Client: The target is a transposase-associated domain-containing protein from Brassica: MSSGVYYRSWMDKPHLDPNTNLLTEEYVQGIGKFMRLVQQQPDAKSGMLRCPCSTCNNNKVIKEFDVWTHLYMKGFSRNYKVWYLHGEISF

The starting nanobody, numbered sequentially along its chain, is: EVQLVESGGGLVQPGGSLTLSCAASGFTFSNYMFAWYRQAPGKKRELVAYIVNRVVSRYMKSVKGRFTISRDNAKNSVYLQMNSLRAEDTAVYYCAARHFYDEKDYWGQGTLVTVSS

Consultant: None of these binders has been made or tested, so the structures and binding effects are all predictions.

Client: What does M33F/Y50V do to the nanobody?

Consultant: It is predicted to bind far worse. Binder M33 in CDR1 and Y50 in CDR2 both rest against target F65 and W68, and Y50 hydrogen-bonds to target E64 and W68. The mutant has no reliable pose. Added bulk at 33, loss of the tyrosine or both could be responsible. The starting design remains the parent, the running best on which mutations are made.

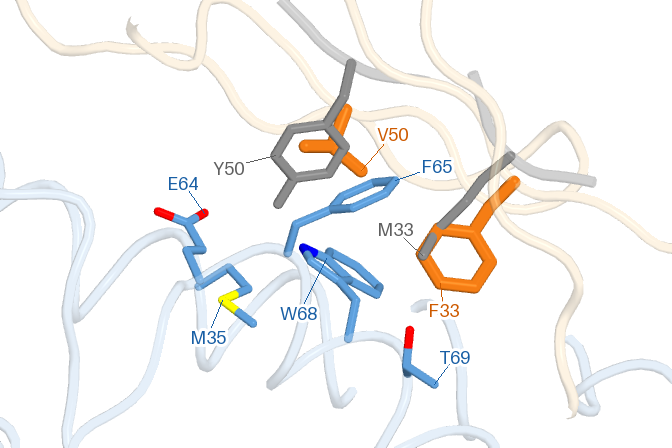
M33F/Y50V near target E64, F65 and W68, with old side chains gray, new ones orange and target residues blue. Only one of the repeated predictions is pictured each time, with dashes for its possible hydrogen bonds; the discussion ignores those that don't recur across predictions.

Client: What about R98S, in CDR3?

Consultant: That design scores far below the parent. Binder R98 lies against target F65, hydrogen-bonds to its backbone and forms a salt bridge with target D66. Serine is probably too short to replace these contacts and has no charge, and the binder's placement becomes uncertain.

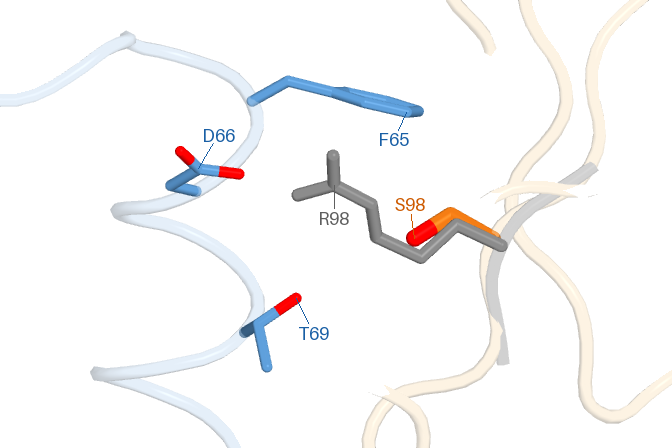
R98S laid onto the parent's pose, beside target F65, D66 and T69.

Client: How does Y101M fare in the same loop?

Consultant: Predicted binding is about the same, so the parent stays. Binder Y101 hydrogen-bonds to target N21 and contacts Y72 and M73, whereas methionine only grazes the latter pair. The tyrosine's contacts apparently contribute little overall.

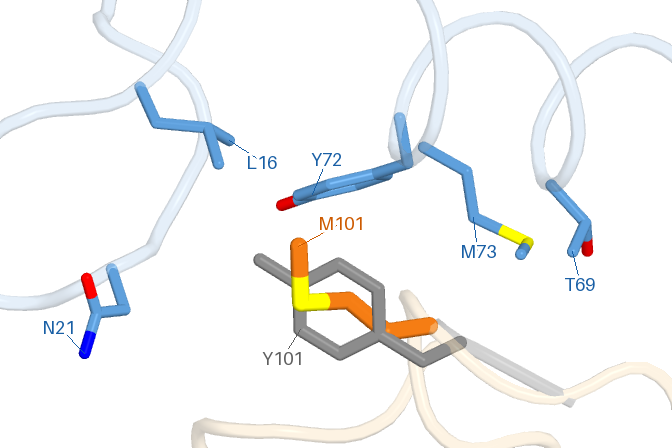
Y101M with target N21, Y72 and M73.

Client: And F100W, next door?

Consultant: It scores level with the parent and is not kept. Binder F100 sits against target L22 and Y72, and tryptophan also reaches target L23. There seems to be room for a larger ring, but no clear reward.

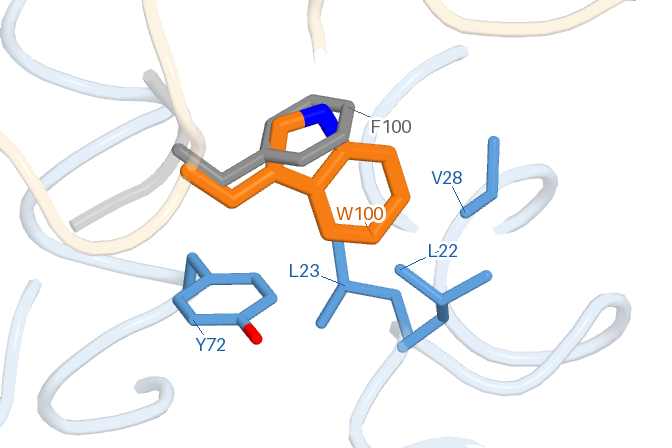
F100W with target L22, L23 and Y72.

Client: What happens with R58L, in CDR2?

Consultant: The modelled interface improves, and this becomes the parent. Binder R58 hydrogen-bonds to target Q39 and the M35 backbone, and pairs with target E64. Leucine gives up those polar interactions and nestles against target M35 and R36. A compact hydrophobic group may suit the methionine and the hydrocarbon stem of R36, while removing a positive charge near that target arginine.

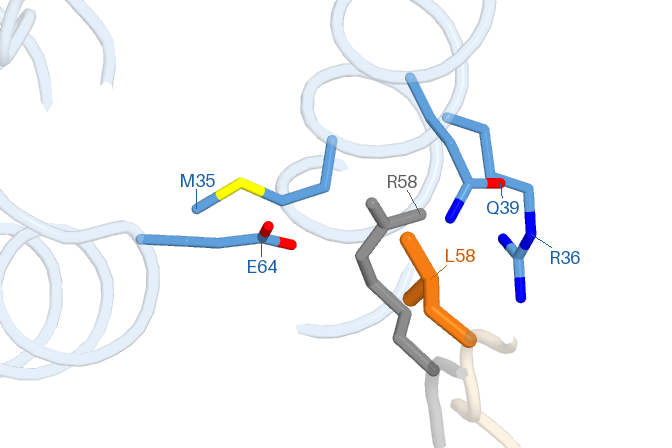
R58L among target M35, R36, Q39 and E64.

Client: What does M33Q/N53F do on that parent?

Consultant: It is predicted to impair binding severely, leaving no dependable pose. Glutamine puts a polar group where binder M33 meets target F65 and W68. Phenylalanine adds bulk in CDR2, where binder N53 only brushes target E25 and V28. Either could be disruptive.

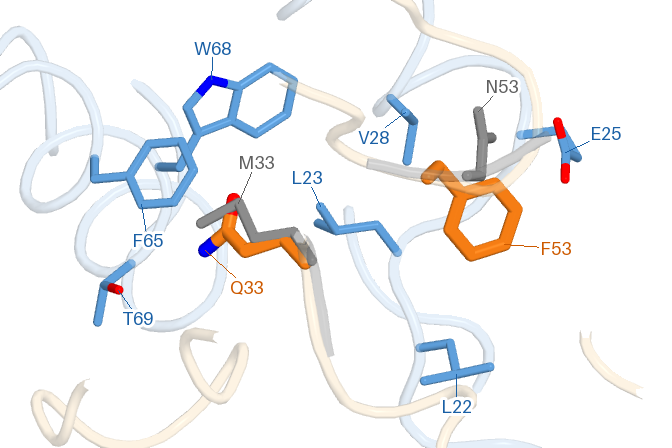
M33Q/N53F laid onto the parent's pose, near target E25, V28, F65 and W68.

Client: How about Y101R?

Consultant: Predicted binding hardly changes, and the parent is retained. Arginine keeps the contact with target Y72 and trades a hydrogen bond to target N21 for one to Y72. Binder K61 also picks up target Q39 and Q40, without evident net benefit.

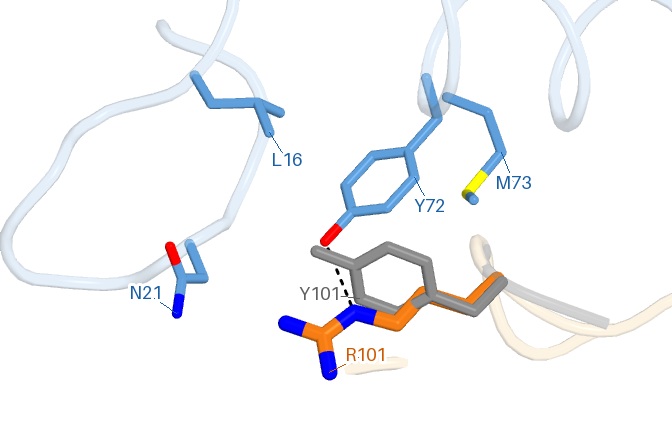
Y101R with target N21, Y72 and M73.

Client: What comes of Y59Q/R98H?

Consultant: This design is predicted to bind worse. Histidine at 98 still contacts target F65 and T69, but loses the D66 salt bridge and the hydrogen bond to the F65 backbone. In CDR2, binder position 59 loses its backbone hydrogen bond to target Q39, and binder V56 leaves target W68. The result fits a need for R98, though Y59Q may share the blame.

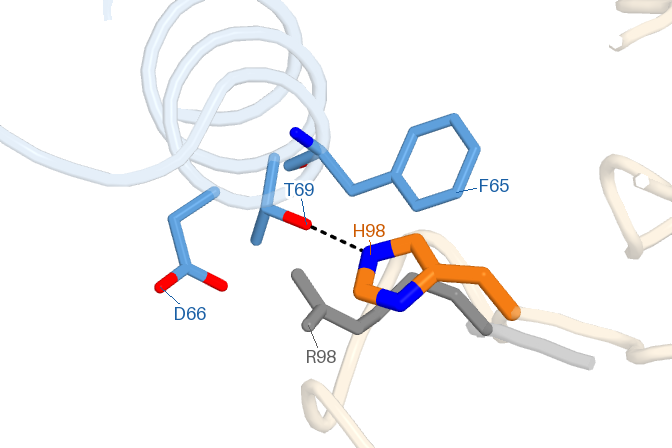
R98H beside target F65, D66 and T69.

Client: And Y50L by itself?

Consultant: The modelled interface deteriorates sharply, with no trustworthy arrangement remaining. Leucine is hydrophobic, but lacks the flat ring that meets target F65 and W68 and the hydroxyl that bonds to target E64 and W68. Hydrophobicity alone appears insufficient here.

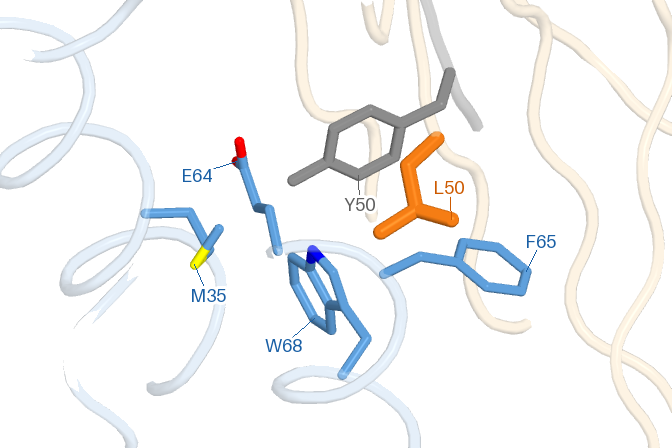
Y50L with target E64, F65 and W68.

Client: What is the effect of V52R, in CDR2?

Consultant: It scores far below the parent. Binder V52 fits against target V28 and W68, while the arginine design cannot be placed with confidence. A long, charged side chain probably fits poorly on this nonpolar patch.

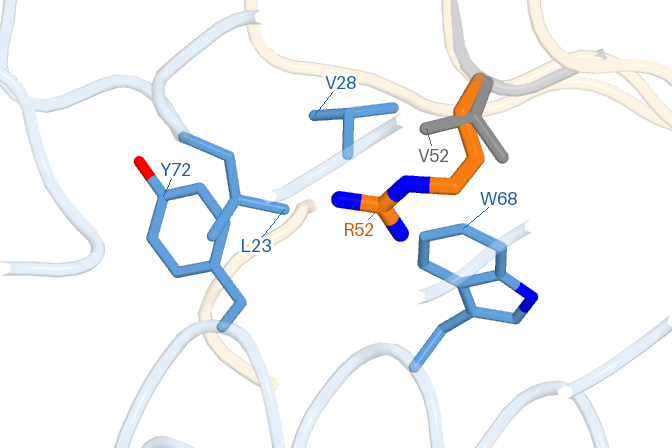
V52R laid onto the parent's pose, near target V28 and W68.

Client: What about Y50F/V52Y?

Consultant: Predicted binding is far worse, and the pose is unresolved. Phenylalanine keeps the ring at 50 but cannot hydrogen-bond to target E64 and W68, while tyrosine at 52 may crowd target V28 and W68. Because the mutations come together, this does not show that the hydroxyl alone is essential.

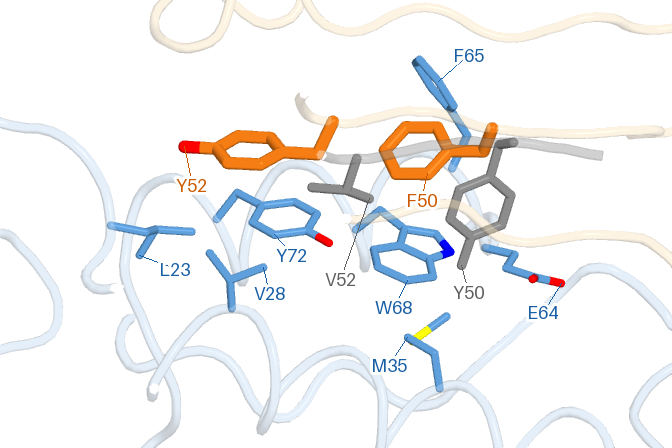
Y50F/V52Y with target V28, E64, F65 and W68.

Client: How does N53T/Y101R turn out?

Consultant: It is predicted to bind better, and both mutations carry forward. Threonine settles against target V28, which asparagine only skims. Arginine at 101 contacts target M73, where tyrosine meets N21 and Y72. Since Y101R alone is neutral on the same parent, N53T is the likelier contributor, perhaps through its methyl group, although the pair may cooperate.

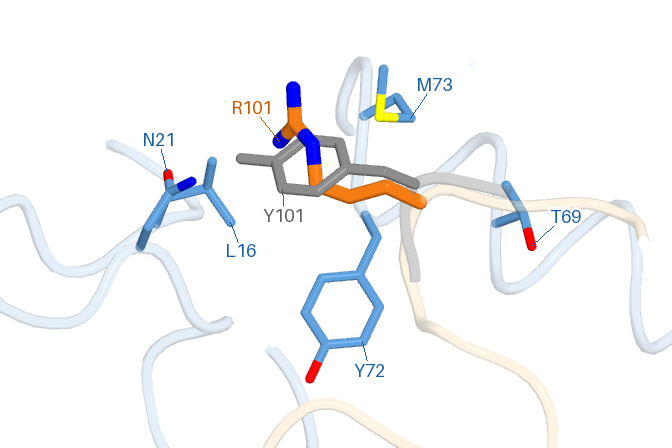
Y101R near target N21, Y72 and M73.

Client: What does S57D/R98F do?

Consultant: The pair is predicted to impair binding greatly, and no credible pose emerges. In the parent, the backbone of binder S57 in CDR2 hydrogen-bonds to target R36, and binder R98 engages target F65 and D66. Phenylalanine cannot supply arginine's salt bridge or side-chain hydrogen bond, a plausible cause, but the effect of S57D is not isolated.

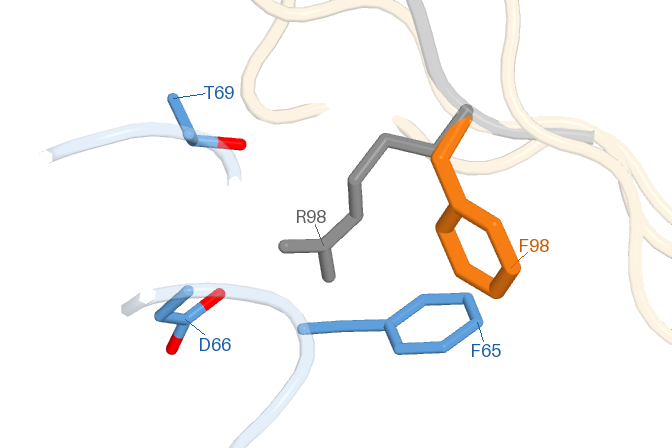
R98F laid onto the parent's pose, beside target F65, D66 and T69.

Client: And T53N/V56G, both in CDR2?

Consultant: The modelled interface deteriorates badly. Binder T53 contacts target V28, and binder V56 contacts target V28, Q29 and W68, but neither replacement holds on to the target. Binder V55 gains contact with V28 as binder V52 loses it, and the backbone hydrogen bonds from binder S57 and Y59 disappear. This suggests a wider shift of the loop, possibly helped by glycine's flexibility.

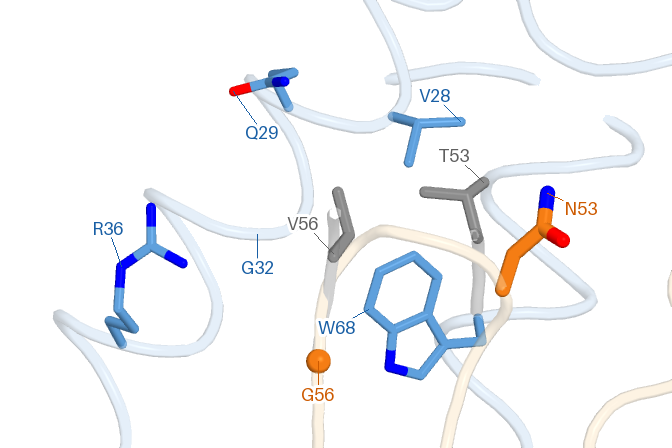
T53N/V56G with target V28, Q29 and W68.

Client: Where does V55R/H99N land?

Consultant: It scores above the parent and replaces it. The mutated residues' contacts do not explain why: binder R55 in CDR2 only skirts target E25 and Q29, much as valine skirts Q29, and position 99 in CDR3 stays marginal to target T69. Elsewhere, binder T53 gains contact and a hydrogen bond with target E25, while binder F100 leaves target L22. Attraction between R55 and the acidic E25 may help, but neither mutation can take sole credit.

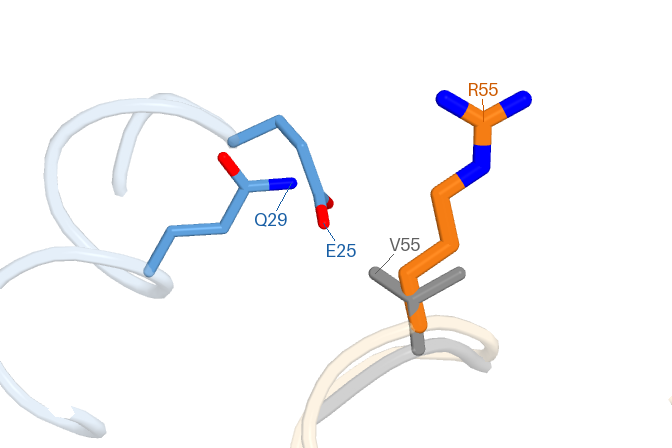
V55R near target E25 and Q29.

Client: What follows from N99D?

Consultant: The design scores about even with the parent, which keeps N99. Asparagine and aspartate both make only glancing contact with target T69, so this position seems too peripheral for the added charge to matter.

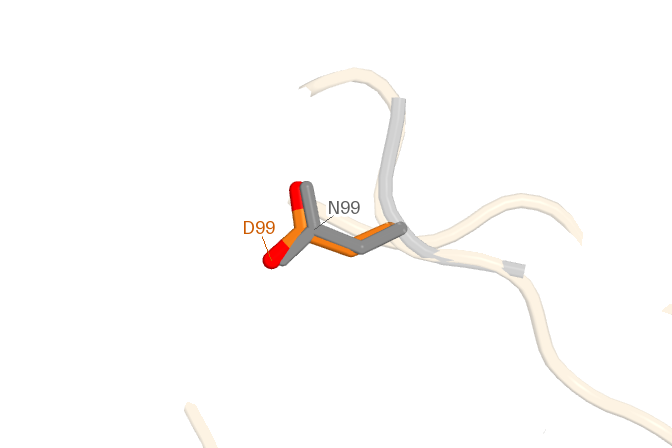
N99D, with no target residue close enough to be drawn.

Client: What about restoring the starting residues with R55V/R101Y?

Consultant: That is predicted to bind worse. Valine loses the faint contact with target E25, and tyrosine hydrogen-bonds to the target N21 backbone instead of Y72. Binder T53 also loses E25, and binder F100 loses a backbone hydrogen bond to target T69. Given the earlier tolerance at 101, this hints that R55 supports the E25 contact, without isolating it.

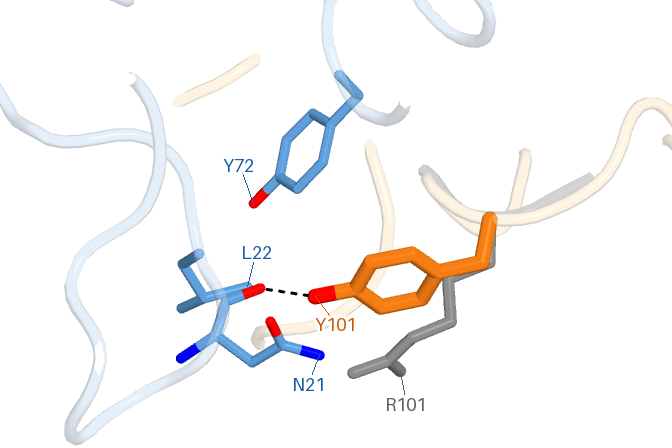
R101Y with target N21, L22 and Y72.

Client: And T53S/V56G?

Consultant: It scores below the parent. Serine keeps the hydrogen bond to target E25 but loses threonine's close fit against E25 and V28, and glycine scarcely reaches target V28 and Q29. New contacts from the binder R55 backbone to target Q29 and from binder F100 to target L22 do not compensate. Lost coverage of V28 is a likely cause, to which either mutation could contribute.

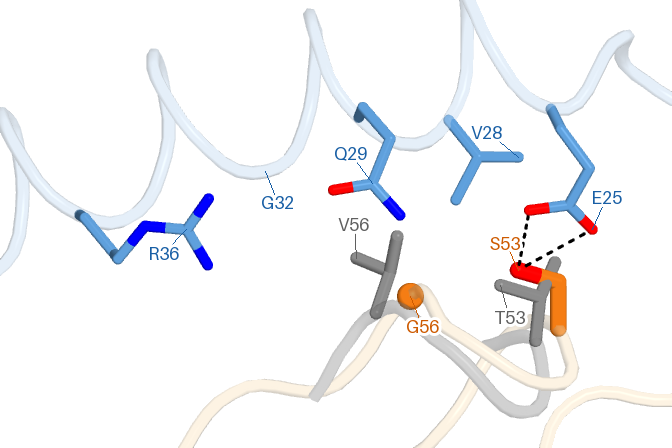
T53S/V56G with target E25, V28 and Q29.

Client: Which design is best overall?

Consultant: The one carrying N53T/V55R/R58L/H99N/Y101R, which has a confidently modelled interface and is predicted to bind far better than the start: EVQLVESGGGLVQPGGSLTLSCAASGFTFSNYMFAWYRQAPGKKRELVAYIVTRRVSLYMKSVKGRFTISRDNAKNSVYLQMNSLRAEDTAVYYCAARNFRDEKDYWGQGTLVTVSS

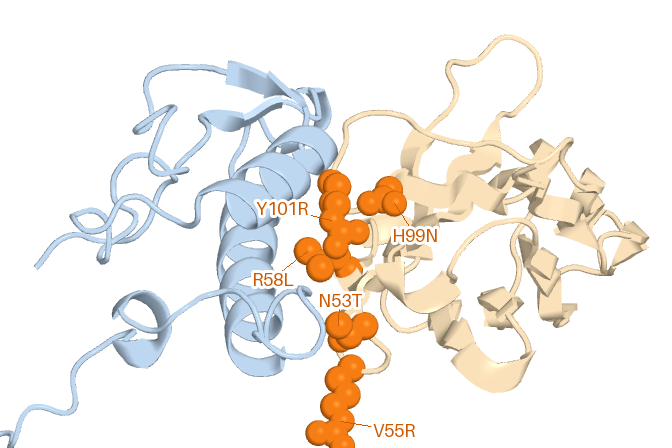
The whole final complex, with the target pale blue, the binder pale orange and side chains that differ from the start as orange spheres.

Client: So what does this target want from a binder?

Consultant: The predictions favor preserving a core around target F65 and W68. Binder Y50 supplies an aromatic ring and hydrogen bonds to target E64 and W68, binder V52 supplies a small hydrophobic group, and binder R98 reaches target D66 and the F65 backbone with a long, positive side chain. A single mutation at each is predicted to be very damaging. Binder M33 also looks worth keeping, though that evidence comes only from paired mutations.

Around the core, the predictions favor compact side chains that fit closely: leucine at 58 against target M35 and R36, and probably threonine at 53 and valine at 56 over target V28, with the threonine also bonding to target E25. Arginine at 55 may assist there. Binder positions 99, 100 and 101 tolerate the single mutations tried.

The changes to avoid are replacing R98, making position 50 aliphatic, putting bulk or charge at 52 and, less certainly, reducing 56 to glycine. A modelled salt bridge is not enough to judge a position: the predictions favor keeping the arginine at 98 but exchanging the one at 58 for leucine.